Engineer: A tryptophan sits on a helix at the site this nanobody faces, on a response regulator from Nitrospinaceae.

The target is: MTDNRSDGSHKRVLVVDDEDKFRYLAKKNLAMRGFTVDVAEASEEAIAQIYKCNPSVVLLDVMMPGLTGDELVKMITDWRPEIKVIMVTAHLNQEAEEECYRNGAYAYIQKPVDFDKISEMIKEATL

The starting nanobody is: EVQLVESGGGLVQAGGSLRLFCAASGFTISGEFIAWLRQAPGKRREWVALISDGDEPLYADSVKDRFTISRDNAKNTVSLQMNSLKPEDTAIYFCARLAPGEDPLWGQGTQVTVSS

Here is the predicted structure of the unmutated complex.
């Protein structure tokens, strides 16, 4: 029996973040933990990647140029409600957190990220 | 100069219709990701509709089945047909071109006011 992760694993993760270091780190760490990981640096790339890859989970930076993370989370959940969106932020803000949950976010977490904990969270979100 | 200009806003009674236009100058709107967003007084900016580079439309749940986004390459515009308008649709409506690795190009907005 072969591992078919190269054929579109059940646990595809899209990382949306305009910060090059975070995208690279998240892709590397999550791939090491068995996820198939795609990246986007802006909202239109994220939309294109969702079409192409059909991810189960999106890790979404709150603070991005253009469409902000809270705008994009609402767009994703309106469009594809089966996708679980985990918001990631450098700056915790209770009002922003409440808005993200209101917009359909599955979770809201602070950078720097513990990739063991996020991996468990992704597994739980995708059951 | 590269810019987007919105037009078509105005005052309309609830249940009425308006069509907004987003006109591009200095670039070709064909193949661009174009979004409409709106901002009501005292509220956060929220997305309304998007048309992808392949002309696939996406809509916010609050406007689905009432609004239609479309692109007219011959006129270099994207339009938003808004039907069955409600007072909660009152806002400044903005169009934006989204591009990878760049700040969006925003229009200046057009006011839509829906009276009850």
């Amino acid at each position: 029996m072969t591992d078919n992760r190269s054929d579109g694993s059940h646990k595809r993760v899209l990382v949306v973040d305009d910060e090059d270091k975070f995208r690279y780190l998240a892709k590397k760490n999550l791939a090491m933990r068995g996820f198939t990981v795609d990246v986007a640096e802006a909202s239109e790339e994220a939309i294109a990647q969702i079409y192409k890859c059909n991810p189960s989970v999106v890790l979404l930076d709150v603070m991005m140029p253009g469409l902000t993370g809270d705008e994009l989370v609402k767009m994703i959940t309106d469009w594809r409600p089966e996708i679980k969106v985990i918001m990631v932020t450098a700056h915790l803000n209770q009002e922003a957190e409440e808005e993200c949950y209101r917009n359909g976010a599955y979770a809201y977490i602070q950078k720097p990220v513990d990739f063991d904990k996020i991996s468990e969270m992704i597994k739980e979100a995708t059951l | 100069e590269v810019q987007l200009v919105e037009s078509g806003g105005g005052l309309v009674q609830a249940g009425g219709s308006l069509r907004l236009f987003c006109a591009a100058s200095g670039f070709t709107i064909s193949g661009e990701f174009i979004a409409w967003l709106r901002q009501a007084p005292g509220k956060r900016r929220e997305w309304v509709a998007l048309i992808s580079d392949g002309d696939e439309p996406l809509y916010a749940d609050s406007v689905k089945d009432r609004f239609t986004i479309s692109r007219d390459n011959a006129k270099n515009t994207v339009s938003l047909q808004m039907n069955s308008l409600k007072p909660e649709d009152t806002a400044i409506y903005f169009c934006a071109r989204l591009a990878p690795g760049e700040d969006p190009l925003w229009g200046q907005g057009t006011q839509v006011t829906v009276s009850s």

Analyst: All structures and outcomes here come from prediction, not measurement. Numbering runs sequentially along each chain, not by an antibody scheme, and mutations are always in the binder.

Engineer: In CDR2, Leu58 rests on target Trp79; in CDR3, Leu98 meets target Glu44 and Leu67. Would leucine 58 to lysine with leucine 98 to isoleucine hurt binding?

Analyst: Yes, it's predicted to hurt. No reliable pose emerges. Added charge or altered branching may disturb the packing.

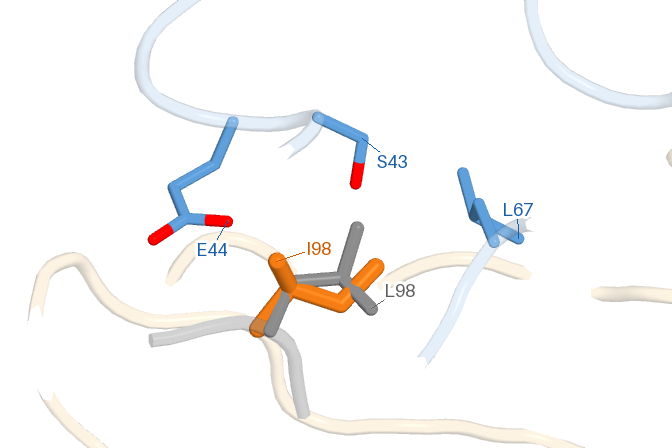
Leucine 98 to isoleucine on the earlier pose, with the old side chain gray, the new orange, and target Ser43, Glu44 and Leu67 blue. These views use one predicted model apiece and draw its polar contacts as dashes; the text counts only contacts that most of the models share.

Engineer: CDR2's Glu56 lies against target Tyr51 and hydrogen-bonds to it, while CDR3's Ala99 grazes target Glu44. Is binding looser after glutamate 56 to tryptophan and alanine 99 to lysine?

Analyst: No, it's predicted to be far tighter, making this the best design so far. Trp56 leans on the tyrosine without that bond, and Lys99 only brushes the glutamate. Aromatic packing or charge attraction could contribute.

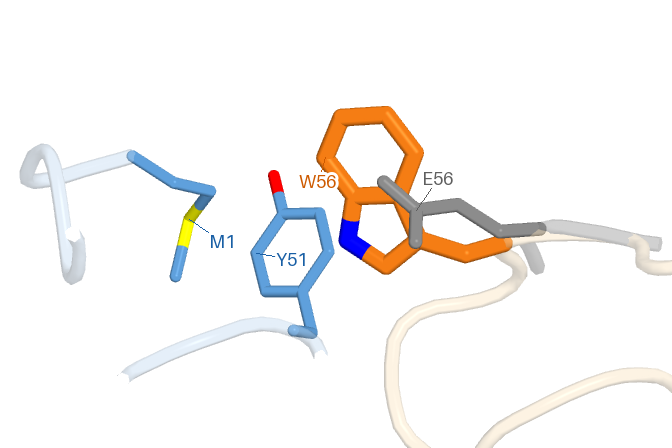
Glutamate 56 to tryptophan, beside target Met1 and Tyr51.

Engineer: From there, sort phenylalanine 33 to methionine with leucine 98 to isoleucine: stronger, weaker or unchanged? CDR1's Phe33 and Leu98 both contact target Glu44, and the leucine also reaches target Leu67.

Analyst: Much weaker, by prediction, with no dependable pose. Both original shapes may matter.

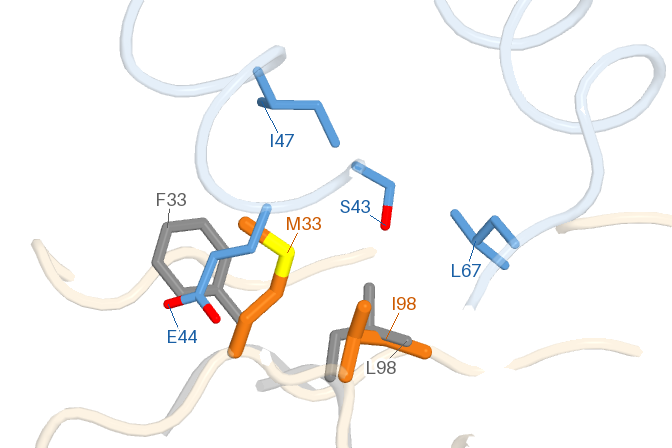
Leucine 98 to isoleucine and phenylalanine 33 to methionine, near target Glu44, Ile47 and Leu67.

Engineer: Phe33 meets target Glu44, and CDR2's Leu50 meets target Met75. Does phenylalanine 33 to glycine with leucine 50 to glutamate gain or lose affinity?

Analyst: It loses a great deal of predicted affinity, and its placement is uncertain. Removing a ring and putting charge beside methionine probably both cost nonpolar contact.

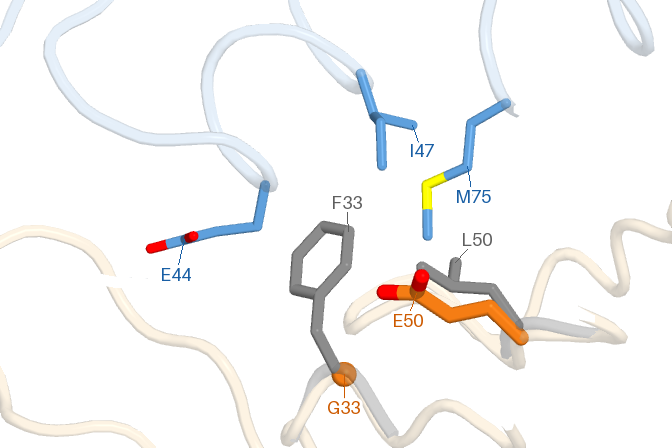
Leucine 50 to glutamate and phenylalanine 33 to glycine on the earlier pose, with target Glu44, Ile47 and Met75.

Engineer: Trp56 lies on target Tyr51, and Lys99 skims target Glu44. Would tryptophan 56 to phenylalanine and lysine 99 to arginine hurt?

Analyst: Yes, they're expected to hurt badly. Phe56 merely grazes target Trp79, and Arg99 holds no lasting contact. Even conservative mutations can apparently unsettle this interface.

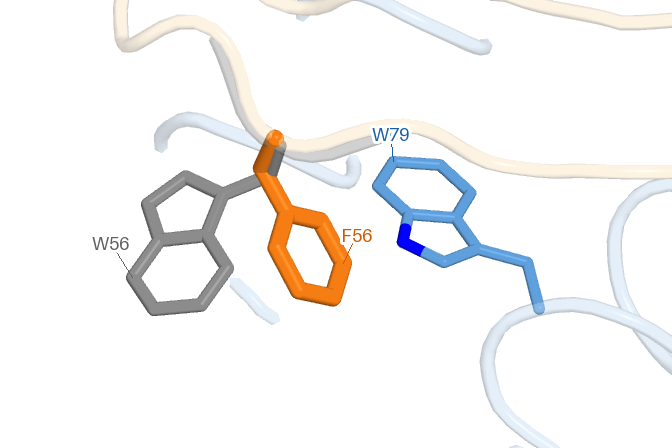
Tryptophan 56 to phenylalanine near target Trp79, with the old binder laid onto the new pose.

Engineer: Will the target be held less tightly after tryptophan 56 to glutamate and proline 104 to serine? Trp56 contacts target Tyr51, and CDR3's Pro104 sits on target Gly66.

Analyst: Yes, less tightly, as modelled. Glu56 keeps the tyrosine contact and Leu50 gains target Ile47, but Ser104 only skims target Gly66 and Leu67. Losing tryptophan's surface or proline's rigidity may be responsible.

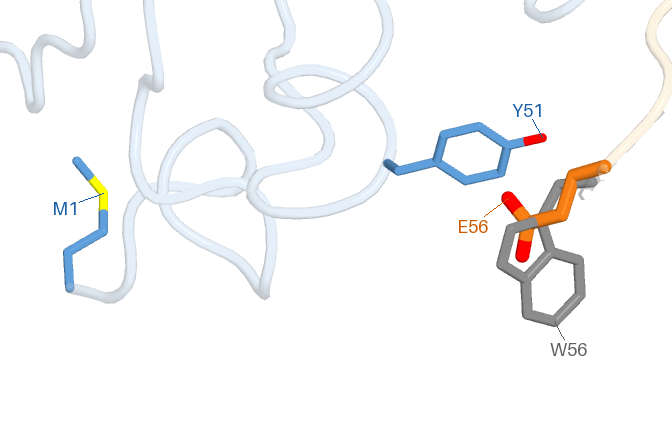
Tryptophan 56 to glutamate, beside target Met1 and Tyr51.

Engineer: This round pairs tryptophan 56 to glutamate, again at target Tyr51, with aspartate 103 to asparagine, where CDR3 brushes target Pro65. Stronger, weaker or unchanged?

Analyst: A weaker predicted binder. Glu56 scarcely reaches the tyrosine, while Asn103 still brushes the proline. The shared reversion is a suspect, though neither round isolates it.

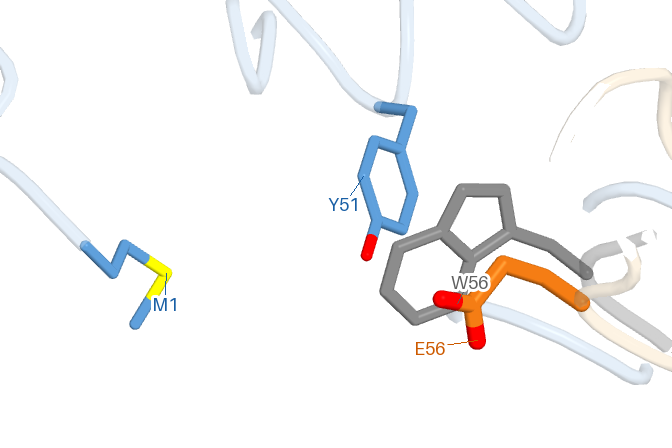
Tryptophan 56 to glutamate, with target Met1 and Tyr51.

Engineer: Leu50 rests on target Met75, and Lys99 grazes target Glu44. Does affinity rise or fall with leucine 50 to serine and lysine 99 to phenylalanine?

Analyst: Computed affinity falls sharply, leaving no trustworthy pose. Serine may be too small and polar for the methionine, though the other mutation could contribute.

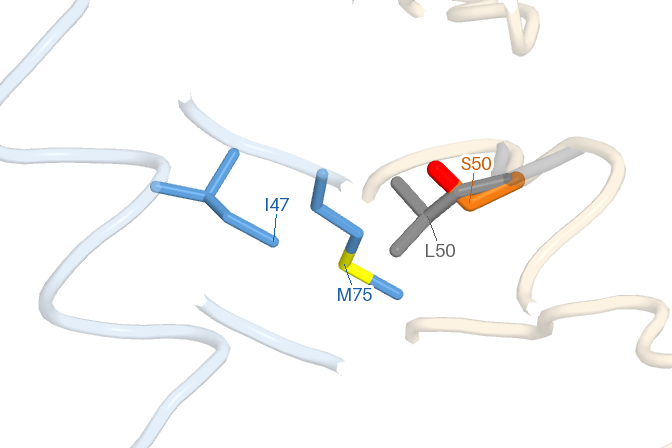
Leucine 50 to serine on the earlier pose, with target Ile47 and Met75.

Engineer: Would leucine 50 to alanine and leucine 58 to phenylalanine hurt? Those leucines cover target Met75 and Trp79, respectively.

Analyst: Yes, they're predicted to hurt greatly, and no convincing arrangement appears. Both replacements are nonpolar, which suggests that size and shape matter too.

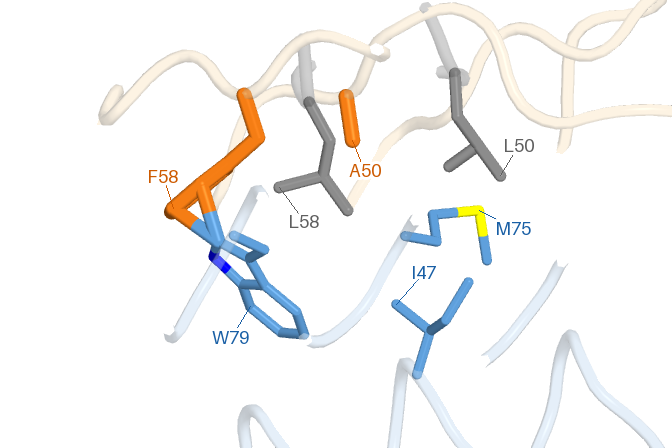
Leucine 58 to phenylalanine and leucine 50 to alanine, near target Ile47, Met75 and Trp79.

Engineer: With Phe33 on target Glu44 and Leu50 on target Met75, does the grip loosen after phenylalanine 33 to tyrosine and leucine 50 to tyrosine?

Analyst: Yes, the predicted grip is far looser. Yet both contacts persist, and Tyr50 adds target Ile47, so the contacts don't explain it.

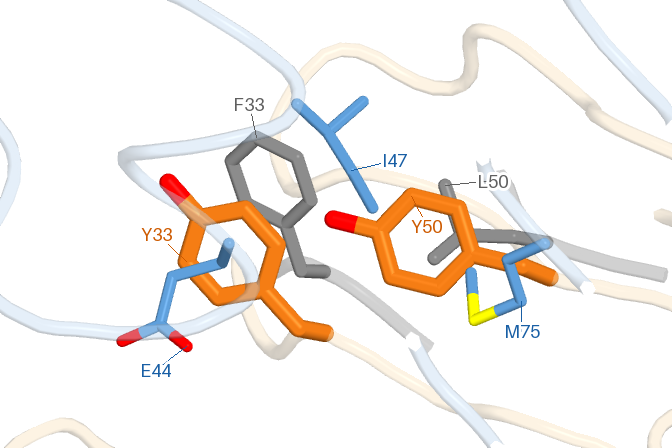
Leucine 50 to tyrosine and phenylalanine 33 to tyrosine, near target Glu44, Ile47 and Met75.

Engineer: Trp56 leans on target Tyr51, and Asp103 skims target Pro65. Is tryptophan 56 to threonine with aspartate 103 to phenylalanine stronger, weaker or unchanged?

Analyst: Far weaker in the prediction. Without a reliable pose, contacts can't tell us why.

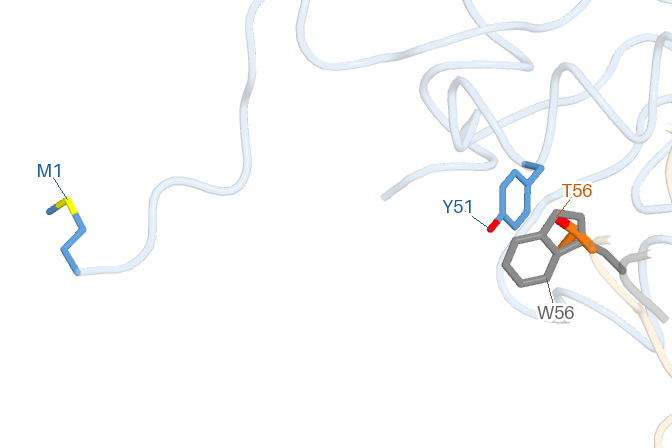
Tryptophan 56 to threonine, beside target Met1 and Tyr51.

Engineer: CDR1's Ile29 has no stable contact, and Lys99 brushes target Glu44. Does isoleucine 29 to valine with lysine 99 to glycine gain or lose affinity?

Analyst: It gains predicted affinity and becomes the best design so far. Val29 stays uninvolved, Gly99 still brushes the glutamate, and binder Pro100 stops packing against it. The lysine looks dispensable. Glycine might let CDR3 settle differently, but the contacts offer no clear explanation.

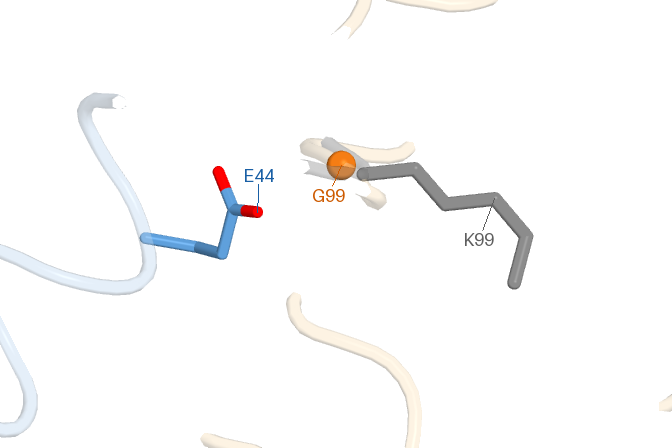
Lysine 99 to glycine, beside target Glu44.

Engineer: In that design, CDR2's Tyr59 grazes target Asp78, and the backbone of CDR3's Gly101 hydrogen-bonds to target Glu44. Would tyrosine 59 to histidine and glycine 101 to asparagine hurt?

Analyst: Yes, the predicted harm is large. Neither new residue keeps a steady contact, and binder Arg44 loses its salt bridge to target Glu99. Glycine may permit the backbone shape that the hydrogen bond needs.

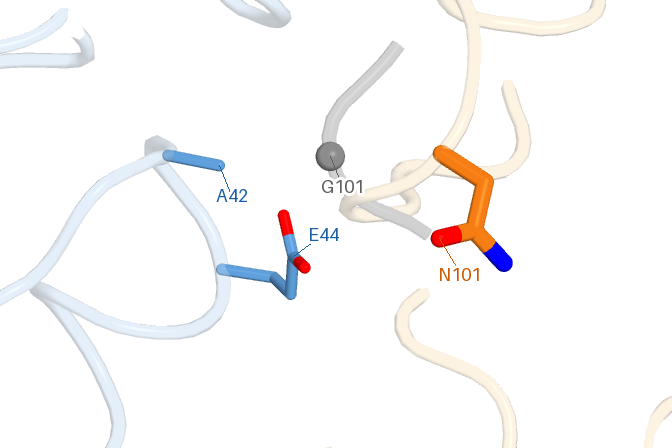
Glycine 101 to asparagine, near target Ala42 and Glu44.

Engineer: Leu58 meets target Trp79, and Tyr59 skims target Asp78. Is binding less tight after leucine 58 to valine and tyrosine 59 to tryptophan?

Analyst: Yes, much less tight, as computed. Val58 retains its partner, but Trp59 has none consistently. Leu50 trades target Met75 for Ile47, which binder Phe33 loses. Binder Glu102 gains a backbone hydrogen bond with target Gly66, while binder Asp61 loses its own to target Asp78. The interface seems to shift unfavorably.

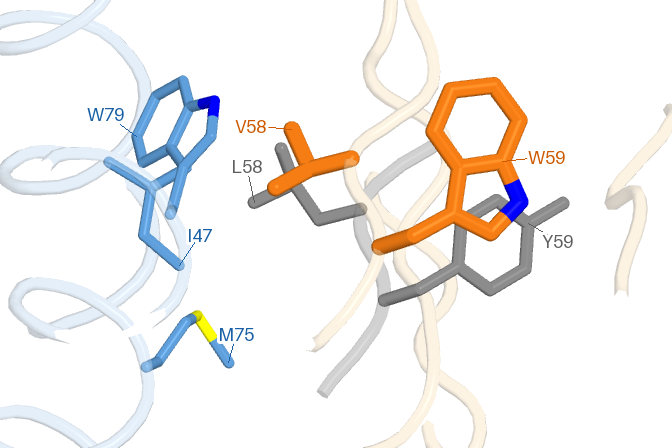
Leucine 58 to valine and tyrosine 59 to tryptophan, near target Ile47, Met75 and Trp79.

Engineer: CDR2's Gly54 has no regular partner, while Trp56 now contacts target Ile47, Tyr51 and Trp79. Does glycine 54 to glutamate with tryptophan 56 to aspartate gain or lose affinity?

Analyst: It gains predicted affinity, so both mutations stay. Glu54 makes no lasting contact, and Asp56 keeps only the tyrosine. The contacts don't account for the gain, but a large ring evidently isn't required.

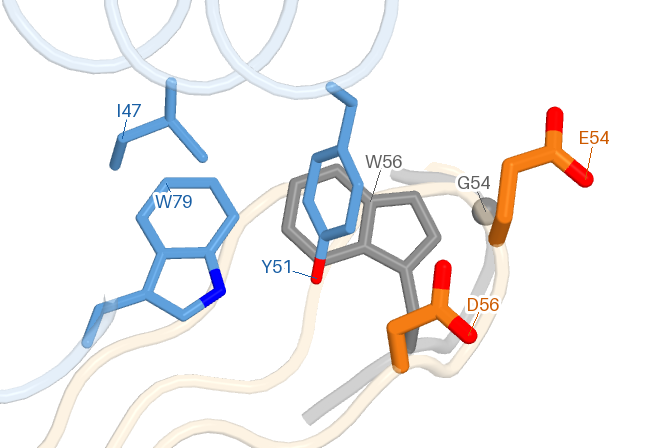
Tryptophan 56 to aspartate and glycine 54 to glutamate, with target Ile47, Tyr51 and Trp79.

Engineer: Which design is best overall?

Analyst: That one, carrying Val29, Glu54, Asp56 and Gly99. It is predicted to bind far better than the start, with a confidently modelled interface.

Its sequence is: EVQLVESGGGLVQAGGSLRLFCAASGFTVSGEFIAWLRQAPGKRREWVALISDEDDPLYADSVKDRFTISRDNAKNTVSLQMNSLKPEDTAIYFCARLGPGEDPLWGQGTQVTVSS

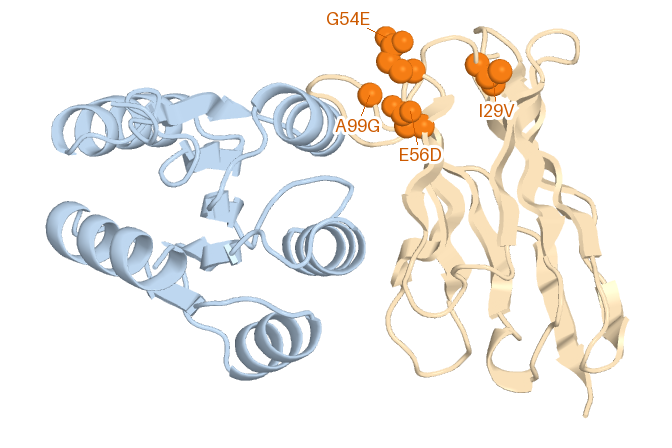
The final complex, with the target pale blue, the binder pale orange and side chains that differ from the start as orange spheres.

Engineer: What does this target want from a binder?

Analyst: The predictions favor a closely fitted nonpolar core: the binder's Phe33 on target Glu44 and Ile47, and its Leu50, Leu58 and Leu98 on target Met75, Trp79 and Leu67, respectively. In CDR3, they favor keeping Gly101's backbone bond to target Glu44 and Pro104 against target Gly66.

The framework contributes too, although no round tests it. Its Arg44 pairs with target Asp70 and Glu99, and its Arg45 with target Glu71. Its Leu37 meets target Leu67, and its Trp47 covers target Lys74, Met75 and Asp78.

Binder position 56 faces target Tyr51 and can be tryptophan or aspartate, depending on the accompanying mutations, while position 99 needs no side chain. Because the mutations come in pairs, individual effects remain uncertain, but the predictions favor avoiding charge, shrinkage, extra bulk or altered branching in the core.